An arginine on a β-strand of the target, an HTH hxlR-type domain-containing protein from Actinomycetes, places a positive charge between helical and loop surfaces of the site. The binder is a nanobody, numbered sequentially along its chain. All structures and binding outcomes here are computed predictions, not measurements.

Target: MGLVRDVLARVGDKWTVLVITTLGDGPLRFTALHERIAGVSQRMLSQTLRSLTRDGLITRTAYAEVPPRVEYELTPLGRSLSDTVTHVVRWVQAHQIEIVHNREVFDGAGSAAP

Starting binder: QVKLEESGGGLVQAGGSLRLSCAASERSDDIYWTAWFRQAPGAEREFVAVIDWISGNTYYADSVKGRFTISRDNAKVTVYLQMNNLKREDTAVYFCAVAFPDIESLSPSEFDYWGQGTQVTVSS

Structure prediction before any mutation:
């Protein structure tokens, strides 16, 4: 119950969607994610990555190297969510002209001519 | 913002031990890395040790491997540096520092907040 609401809220979160889609091509380090996701602050990206890791949507791998190397990668569960989000995006893309038209009709009807 | 308080420094004889503590004034879920650096007079800050809060992995400068141990206490958001078999060249001001994003190097520029430092002096 609460989990479903939490996941739906997370999917509606701009930064969550951008992280998941950006990781679609393979593992990335924090700085690569930060560079590719325009406008995200380091704090917001860190919080997003922590939340996604907690839910098992991504993995954080810290390699035993000096200097340290850390990478983030989608899990199979995360890729499943990414595919779901992609279907929603494609639905919007396929219907955007109709949606824009419907909004124009509604907005015009909402302005009653005297 | 995170405020860091170091303690445990002091004067010790060569071969002795000290334990430094670094306590955050409030817990931050964003802290990923806590490190110790040191600075001798006239020198640049030098990496000593770092712990990754998430994995628990620890990394050490070659000069301190086998003698120093970094550890943590999640309940208090406290990181310790156990320094054993201290040498004259370990004399420095020791600073703790934290990084919120994952680090890619051991440079001081990777760390976002710093403590005030605690003096460690090793007498011969």
């Amino acid at each position: 119950m609460g989990l479903v609401r939490d996941v739906l809220a997370r999917v509606g979160d701009k930064w969550t969607v951008l992280v998941i889609t950006t990781l679609g091509d393979g593992p990335l380090r924090f700085t690569a994610l930060h560079e590719r996701i325009a406008g995200v602050s380091q704090r917001m990206l860190s919080q997003t990555l922590r939340s996604l890791t907690r839910d098992g949507l991504i993995t954080r791998t810290a390699y035993a190297e000096v200097p340290p190397r850390v990478e983030y990668e989608l899990t199979p569960l995360g890729r499943s969510l990414s595919d779901t989000v992609t279907h929603v995006v494609r639905w919007v893309q396929a219907h955007q002209i109709e949606i824009v038209h419907n909004r124009e009709v509604f907005d015009g009807a909402g302005s009653a001519a005297p | 913002q995170v405020k860091l308080e170091e303690s445990g420094g002091g004067l010790v004889q060569a071969g002795g031990s000290l334990r430094l503590s670094c306590a955050a004034s409030e817990r931050s879920d964003d802290i990923y890395w806590t490190a110790w650096f040191r600075q001798a007079p006239g020198a640049e800050r030098e990496f000593v040790a770092v712990i990754d809060w998430i994995s628990g992995n620890t990394y050490y400068a070659d000069s301190v491997k086998g003698r120093f141990t970094i550890s943590r206490d999640n309940a208090k958001v406290t990181v310790y540096l156990q320094m054993n078999n201290l040498k004259r060249e370990d004399t420095a001001v020791y600073f703790c520092a934290v990084a919120f994003p994952d680090i890619e190097s051991l440079s001081p520029s990777e760390f976002d907040y710093w403590g005030q430092g605690t003096q460690v002096t090793v007498s011969s």

Each mutant is made from the best design so far, and its mutations are carried forward only if predicted binding improves.

## Mutant 1: F100E

F100E replaces CDR3 Phe100, whose backbone hydrogen-bonds to target Ser46. The predicted affinity trails that of the starting design. Glu100 only grazes target Gln42, while binder Asp102 leaves target Arg60, Val70 and Tyr72 for Arg29, Phe30 and Thr31. A charge here probably shifts the loop.

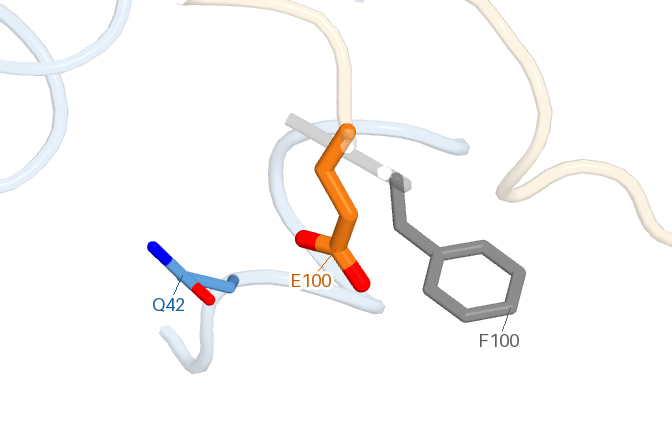
F100E beside target Gln42, with the old side chain gray, the new one orange and the target blue. Here and below, any dashes link polar atoms that lie close in one sampled model; the text goes by what most predictions agree on, which may be fewer bonds.

## Mutant 2: F100L, L106F

F100L changes the same position, and L106F replaces a CDR3 leucine lying against target Pro67 and Pro68. The binder shows no appreciable change in predicted affinity. Leu100 merely brushes target Ser46, and Phe106 meets target Val66 and Pro68. Keeping both positions hydrophobic may be what preserves the fit.

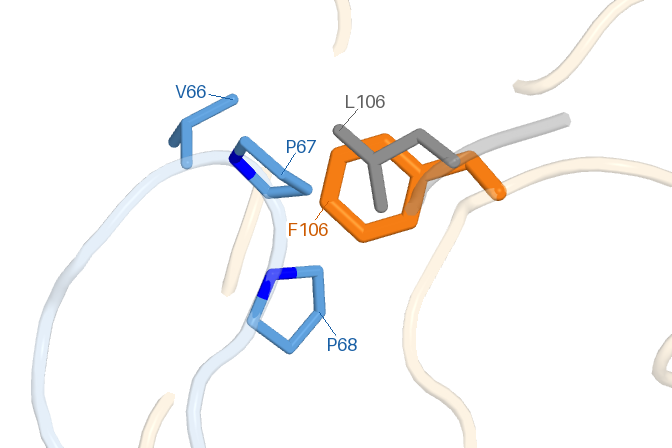
L106F with target Val66, Pro67 and Pro68.

## Mutant 3: D30N, I31R, S55R, N57G

In CDR1, D30N removes a salt bridge to target Arg43 and a hydrogen bond to Gln47, and I31R replaces a residue skimming target Arg50. In CDR2, S55R and N57G alter residues lightly touching target Ala62, with Ser55 also near Arg60. Together they severely compromise predicted affinity. No reliable binding geometry emerges. Repulsion between the added arginines and the target's own is plausible, though no mutation is isolated.

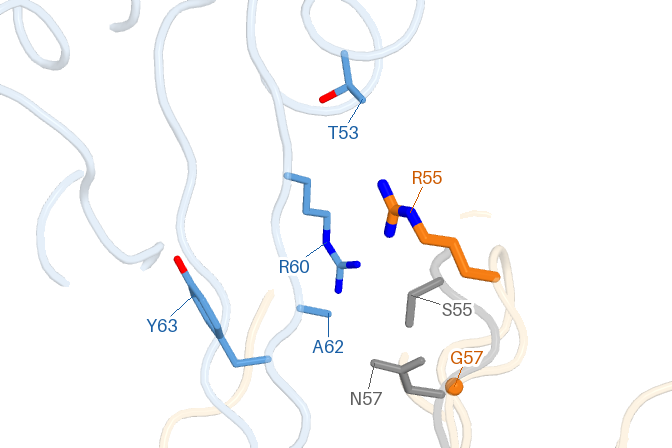
S55R and N57G, laid onto the earlier pose, with target Thr53, Arg60, Ala62 and Tyr63.

## Mutant 4: I103Y

I103Y enlarges a CDR3 residue resting against target Pro68. Predicted binding worsens. Tyr103 reaches target Pro67 as well, but binder Phe100 loses its bond to target Ser46, and binder Asp102 trades target Val70 for Phe30. The ring seems to fit only by displacing its neighbours.

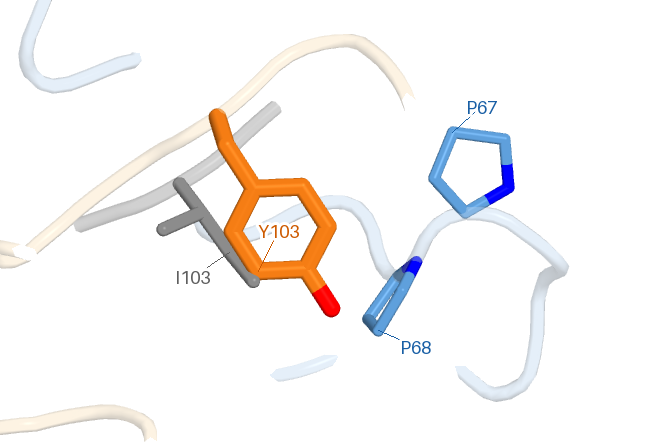
I103Y with target Pro67 and Pro68.

## Mutant 5: D52T, Y59E, D102Y, E104D

D52T and D102Y replace the aspartates paired with target Arg60. Y59E removes a CDR2 ring contacting target Tyr63, Glu65 and Pro68, and E104D shortens a side chain bonded to target Arg29 and Thr31. This mutant is predicted to be a far weaker binder than the best design so far. Its placement is uncertain. Leaving Arg60 without acidic partners is a likely cause, and Glu59 may also repel target Glu65.

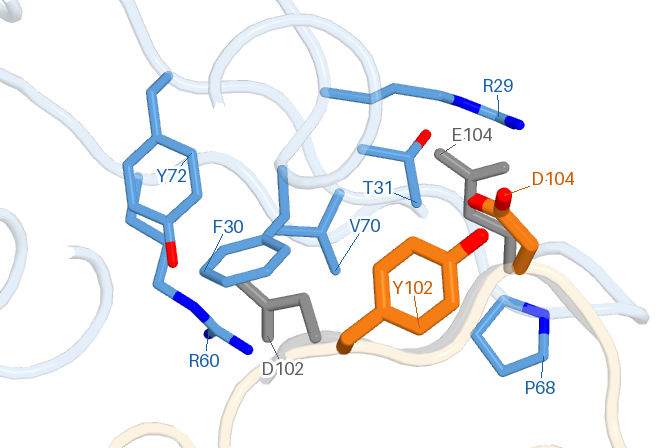
D102Y and E104D, laid onto the earlier pose, with target residues including Arg29, Thr31, Arg60 and Tyr72.

## Mutant 6: Y32F, D52N, I54R, D102I

Y32F removes a CDR1 hydroxyl from a residue hydrogen-bonded to the backbone of target Ser46. D52N, I54R and D102I all change residues contacting target Arg60. The predicted affinity falls far below that of the best design so far. No dependable complex is modelled. Arg60 would lose its counter-charges and gain a positive neighbour, which probably matters, although the individual effects cannot be separated.

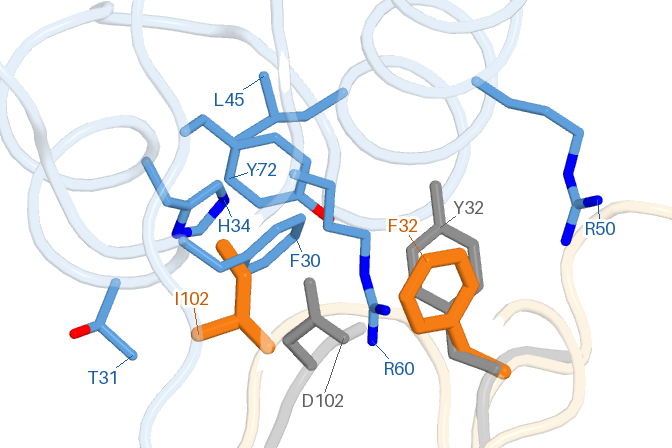
Y32F and D102I, laid onto the earlier pose, with target residues including Phe30, Arg50, Arg60 and Tyr72.

## Mutant 7: D30L, Y59N

D30L replaces the aspartate bonded to target Arg43 and Gln47, and Y59N replaces the tyrosine lying along target Tyr63, Glu65 and Pro68. Compared with the best design so far, predicted affinity is essentially unchanged. Leu30 leans against target Gln47, and Asn59 against target Val66. Neither original side chain appears essential, unless the effects cancel.

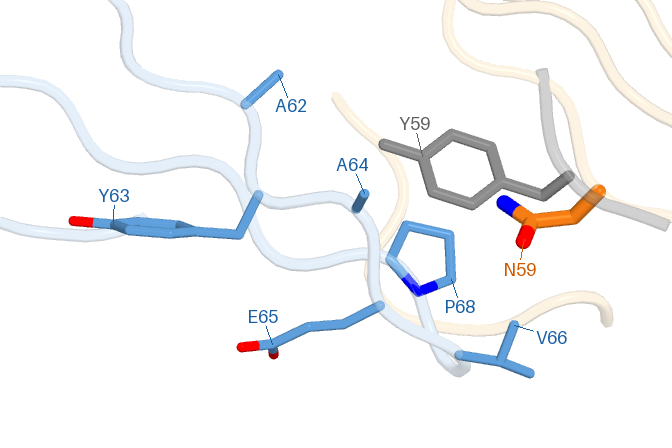
Y59N with target Ala62 through Val66 and Pro68.

## Mutant 8: D30S, Y32V

D30S shortens the same aspartate, and Y32V replaces the tyrosine contacting target Ser46 and Arg60. Together they improve predicted affinity, and both are carried forward. Ser30 only grazes target Arg50, and Val32 lightly touches target Ser46, Arg50 and Arg60. These sparser contacts do not explain the gain, though smaller side chains may let CDR1 settle more easily against the helix.

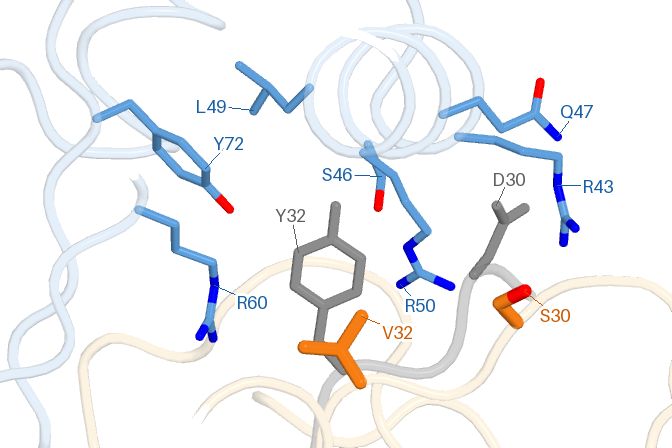
Y32V and D30S with target residues including Arg43, Ser46, Gln47, Arg50 and Arg60.

## Mutant 9: P101A

P101A replaces a CDR3 proline set against target Phe30. Predicted binding improves, and the mutation is retained. Ala101 keeps that contact, binder Asp102 joins it, and the backbone of binder Ile31 hydrogen-bonds to target Arg50. Removing the proline ring probably relaxes the loop while keeping the side chain small.

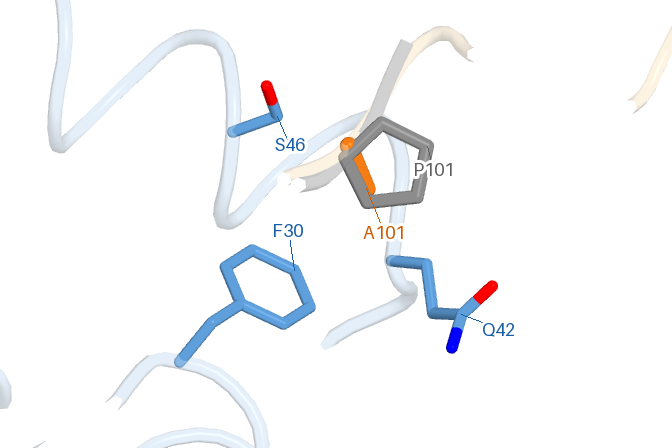
P101A with target Phe30, Gln42 and Ser46.

## Mutant 10: S109G

S109G changes a CDR3 serine with no persistent target contact. The mutant is predicted to bind much like the best design so far. Gly109 also stays clear of the target, which probably explains the indifference.

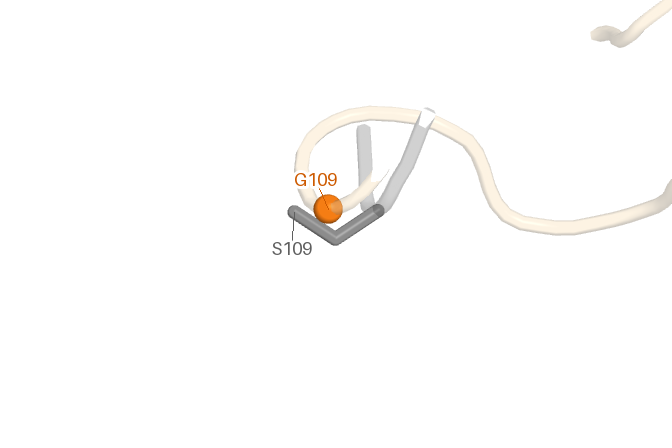
S109G, with no target residue close enough to draw.

## Mutant 11: S107E

S107E adds a negative charge at another CDR3 position away from the target. The predicted affinity roughly equals that of the best design so far. Glu107 finds no lasting partner, suggesting that an acid needs a nearby target group to be useful.

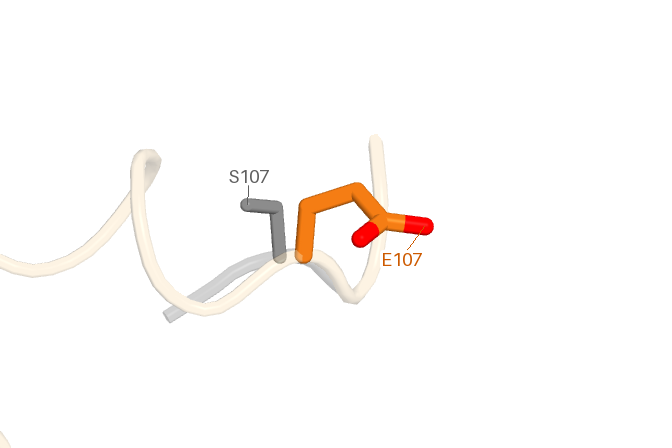
S107E, with no target residue near enough to be shown.

## Mutant 12: D52R, I54L, Y59R, F100I

D52R and I54L alter residues contacting target Arg60. Y59R replaces the ring along target Tyr63, Ala64, Glu65 and Pro68, and F100I changes a residue now touching target Arg43 as well as Ser46. The binder shows a large loss of predicted affinity. It cannot be placed with confidence. Charge reversal facing Arg60 is the likeliest cause, but the other mutations may contribute.

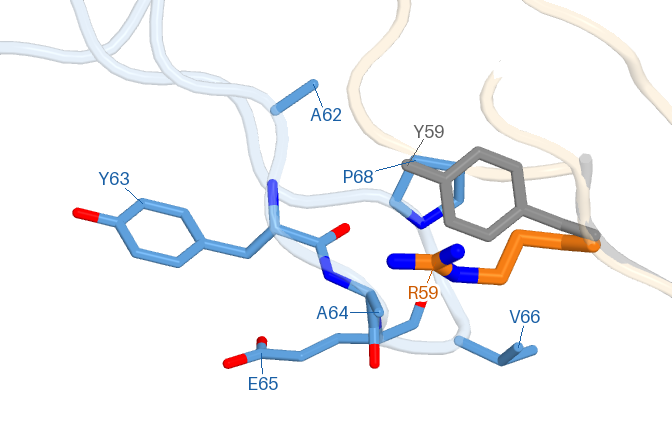
Y59R, laid onto the earlier pose, with target Ala62 through Val66 and Pro68.

## Mutant 13: A101L

A101L enlarges the alanine against target Phe30. It severely compromises predicted affinity. Leu101 contacts target Gln42 instead, binder Phe100 loses target Arg43 and Ser46, and binder Ile31 loses its bond to target Arg50. With alanine favored over both proline and leucine, the space here appears tight.

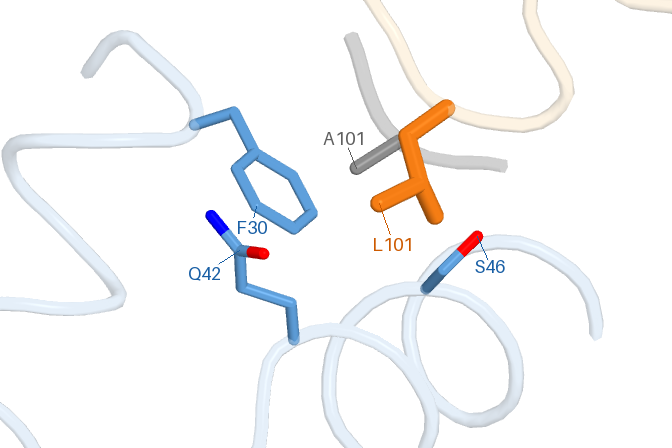
A101L with target Phe30, Gln42 and Ser46.

## Mutant 14: W53L, A99G, L106F, D112N

W53L in CDR2 and A99G and D112N in CDR3 change residues without lasting target contacts, while L106F again replaces the leucine against target Pro67 and Pro68. Predicted binding improves, and all four are carried forward.

Phe106 meets target Val66 and Pro68, Asn112 hydrogen-bonds to target Gln42, and Leu53 and Gly99 remain out of contact. Binder Ser30 gains hydrogen bonds to target Arg43 and Ser46, while binder Trp33 loses target Val70 and binder Tyr59 loses target Tyr63 and Glu65. Closer seating against the helix may explain the gain, but no single mutation can be credited.

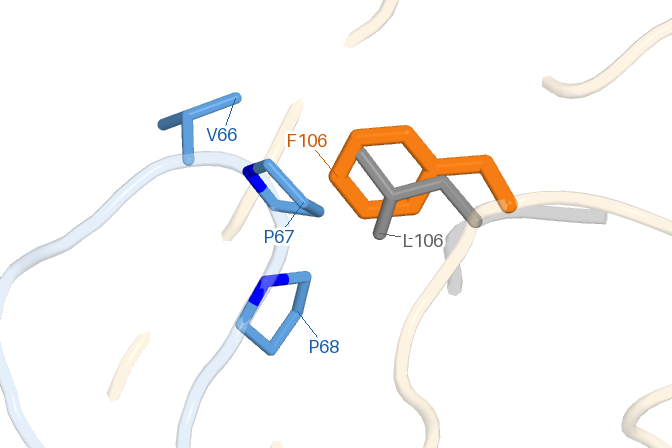
L106F beside target Val66, Pro67 and Pro68.

## Mutant 15: S30T

S30T adds a methyl group to the serine hydrogen-bonded to target Arg43, Ser46 and Gln47. The mutant is predicted to bind about as well as the best design so far. Thr30 keeps the backbone bond to Ser46 and rests against Arg43 and Gln47, so packing may offset the lost hydrogen bonds.

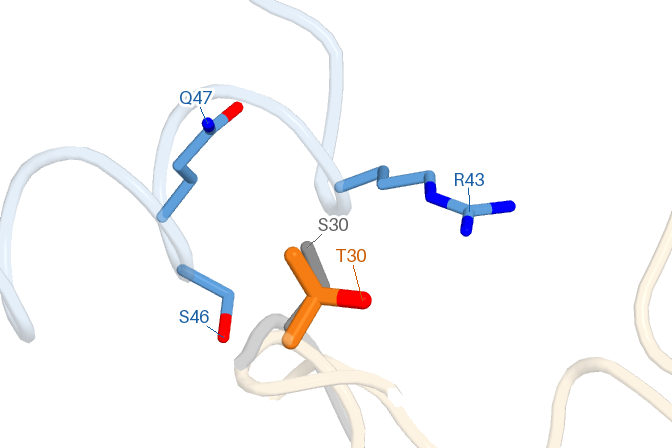
S30T with target Arg43, Ser46 and Gln47.

## Mutant 16: S30D

S30D restores the original aspartate in place of that serine. The predicted affinity is about equal to that of the best design so far. Asp30 regains its salt bridge to target Arg43, but binder Ile54 loses target Arg50 and binder Phe100 loses its bond to target Ser46. Position 30 thus seems tolerant, hinting that Y32V drove the gain in mutant 8, although the backgrounds differ.

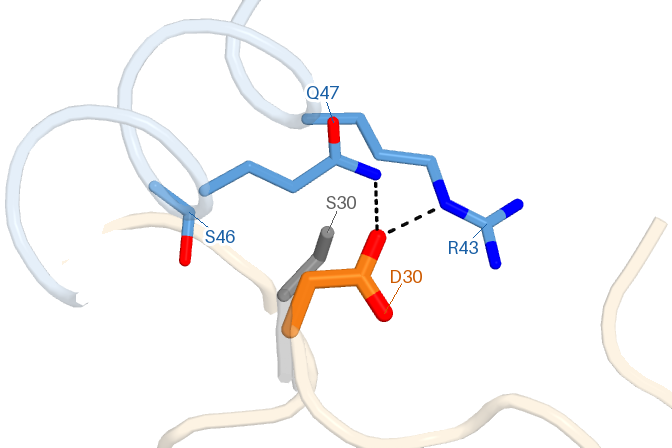
S30D with target Arg43, Ser46 and Gln47.

## What the predictions favor

The overall best design is mutant 14, carrying D30S, Y32V, W53L, A99G, P101A, L106F and D112N. Its interface is confidently modelled, and it is predicted to bind far better than the starting design.

Final binder: QVKLEESGGGLVQAGGSLRLSCAASERSDSIVWTAWFRQAPGAEREFVAVIDLISGNTYYADSVKGRFTISRDNAKVTVYLQMNNLKREDTAVYFCAVGFADIESFSPSEFNYWGQGTQVTVSS

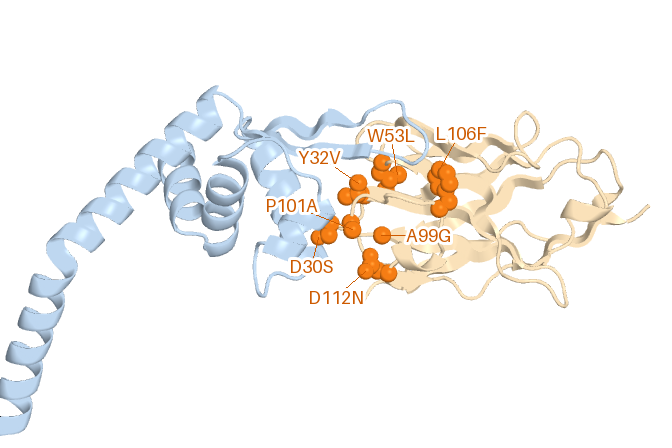
The final complex, with the target pale blue, the binder pale orange and side chains that differ from the start as orange spheres.

The predictions favor acids placed directly opposite target arginines: binder Asp52 and Asp102 at Arg60, and binder Glu104 at Arg29. None was mutated alone, but every mutant lacking Asp52 has much weaker predicted binding.

Against target Phe30, binder position 101 is best kept small, as alanine. The target loop around Val66 and Pro68 suits nonpolar surfaces, supplied by binder Trp33, Tyr59, Ile103 and Phe106. The target helix from Gln42 to Arg50 takes hydrogen bonds from the binder's CDR1 backbone, Ser30 and Asn112, along with hydrophobic Phe100. Position 30 accepts varied side chains, and valine appears to suit position 32.

The changes to avoid in the binder are added bulk at 101 or 103, glutamate at 100, and probably new arginines facing target Arg50 or Arg60.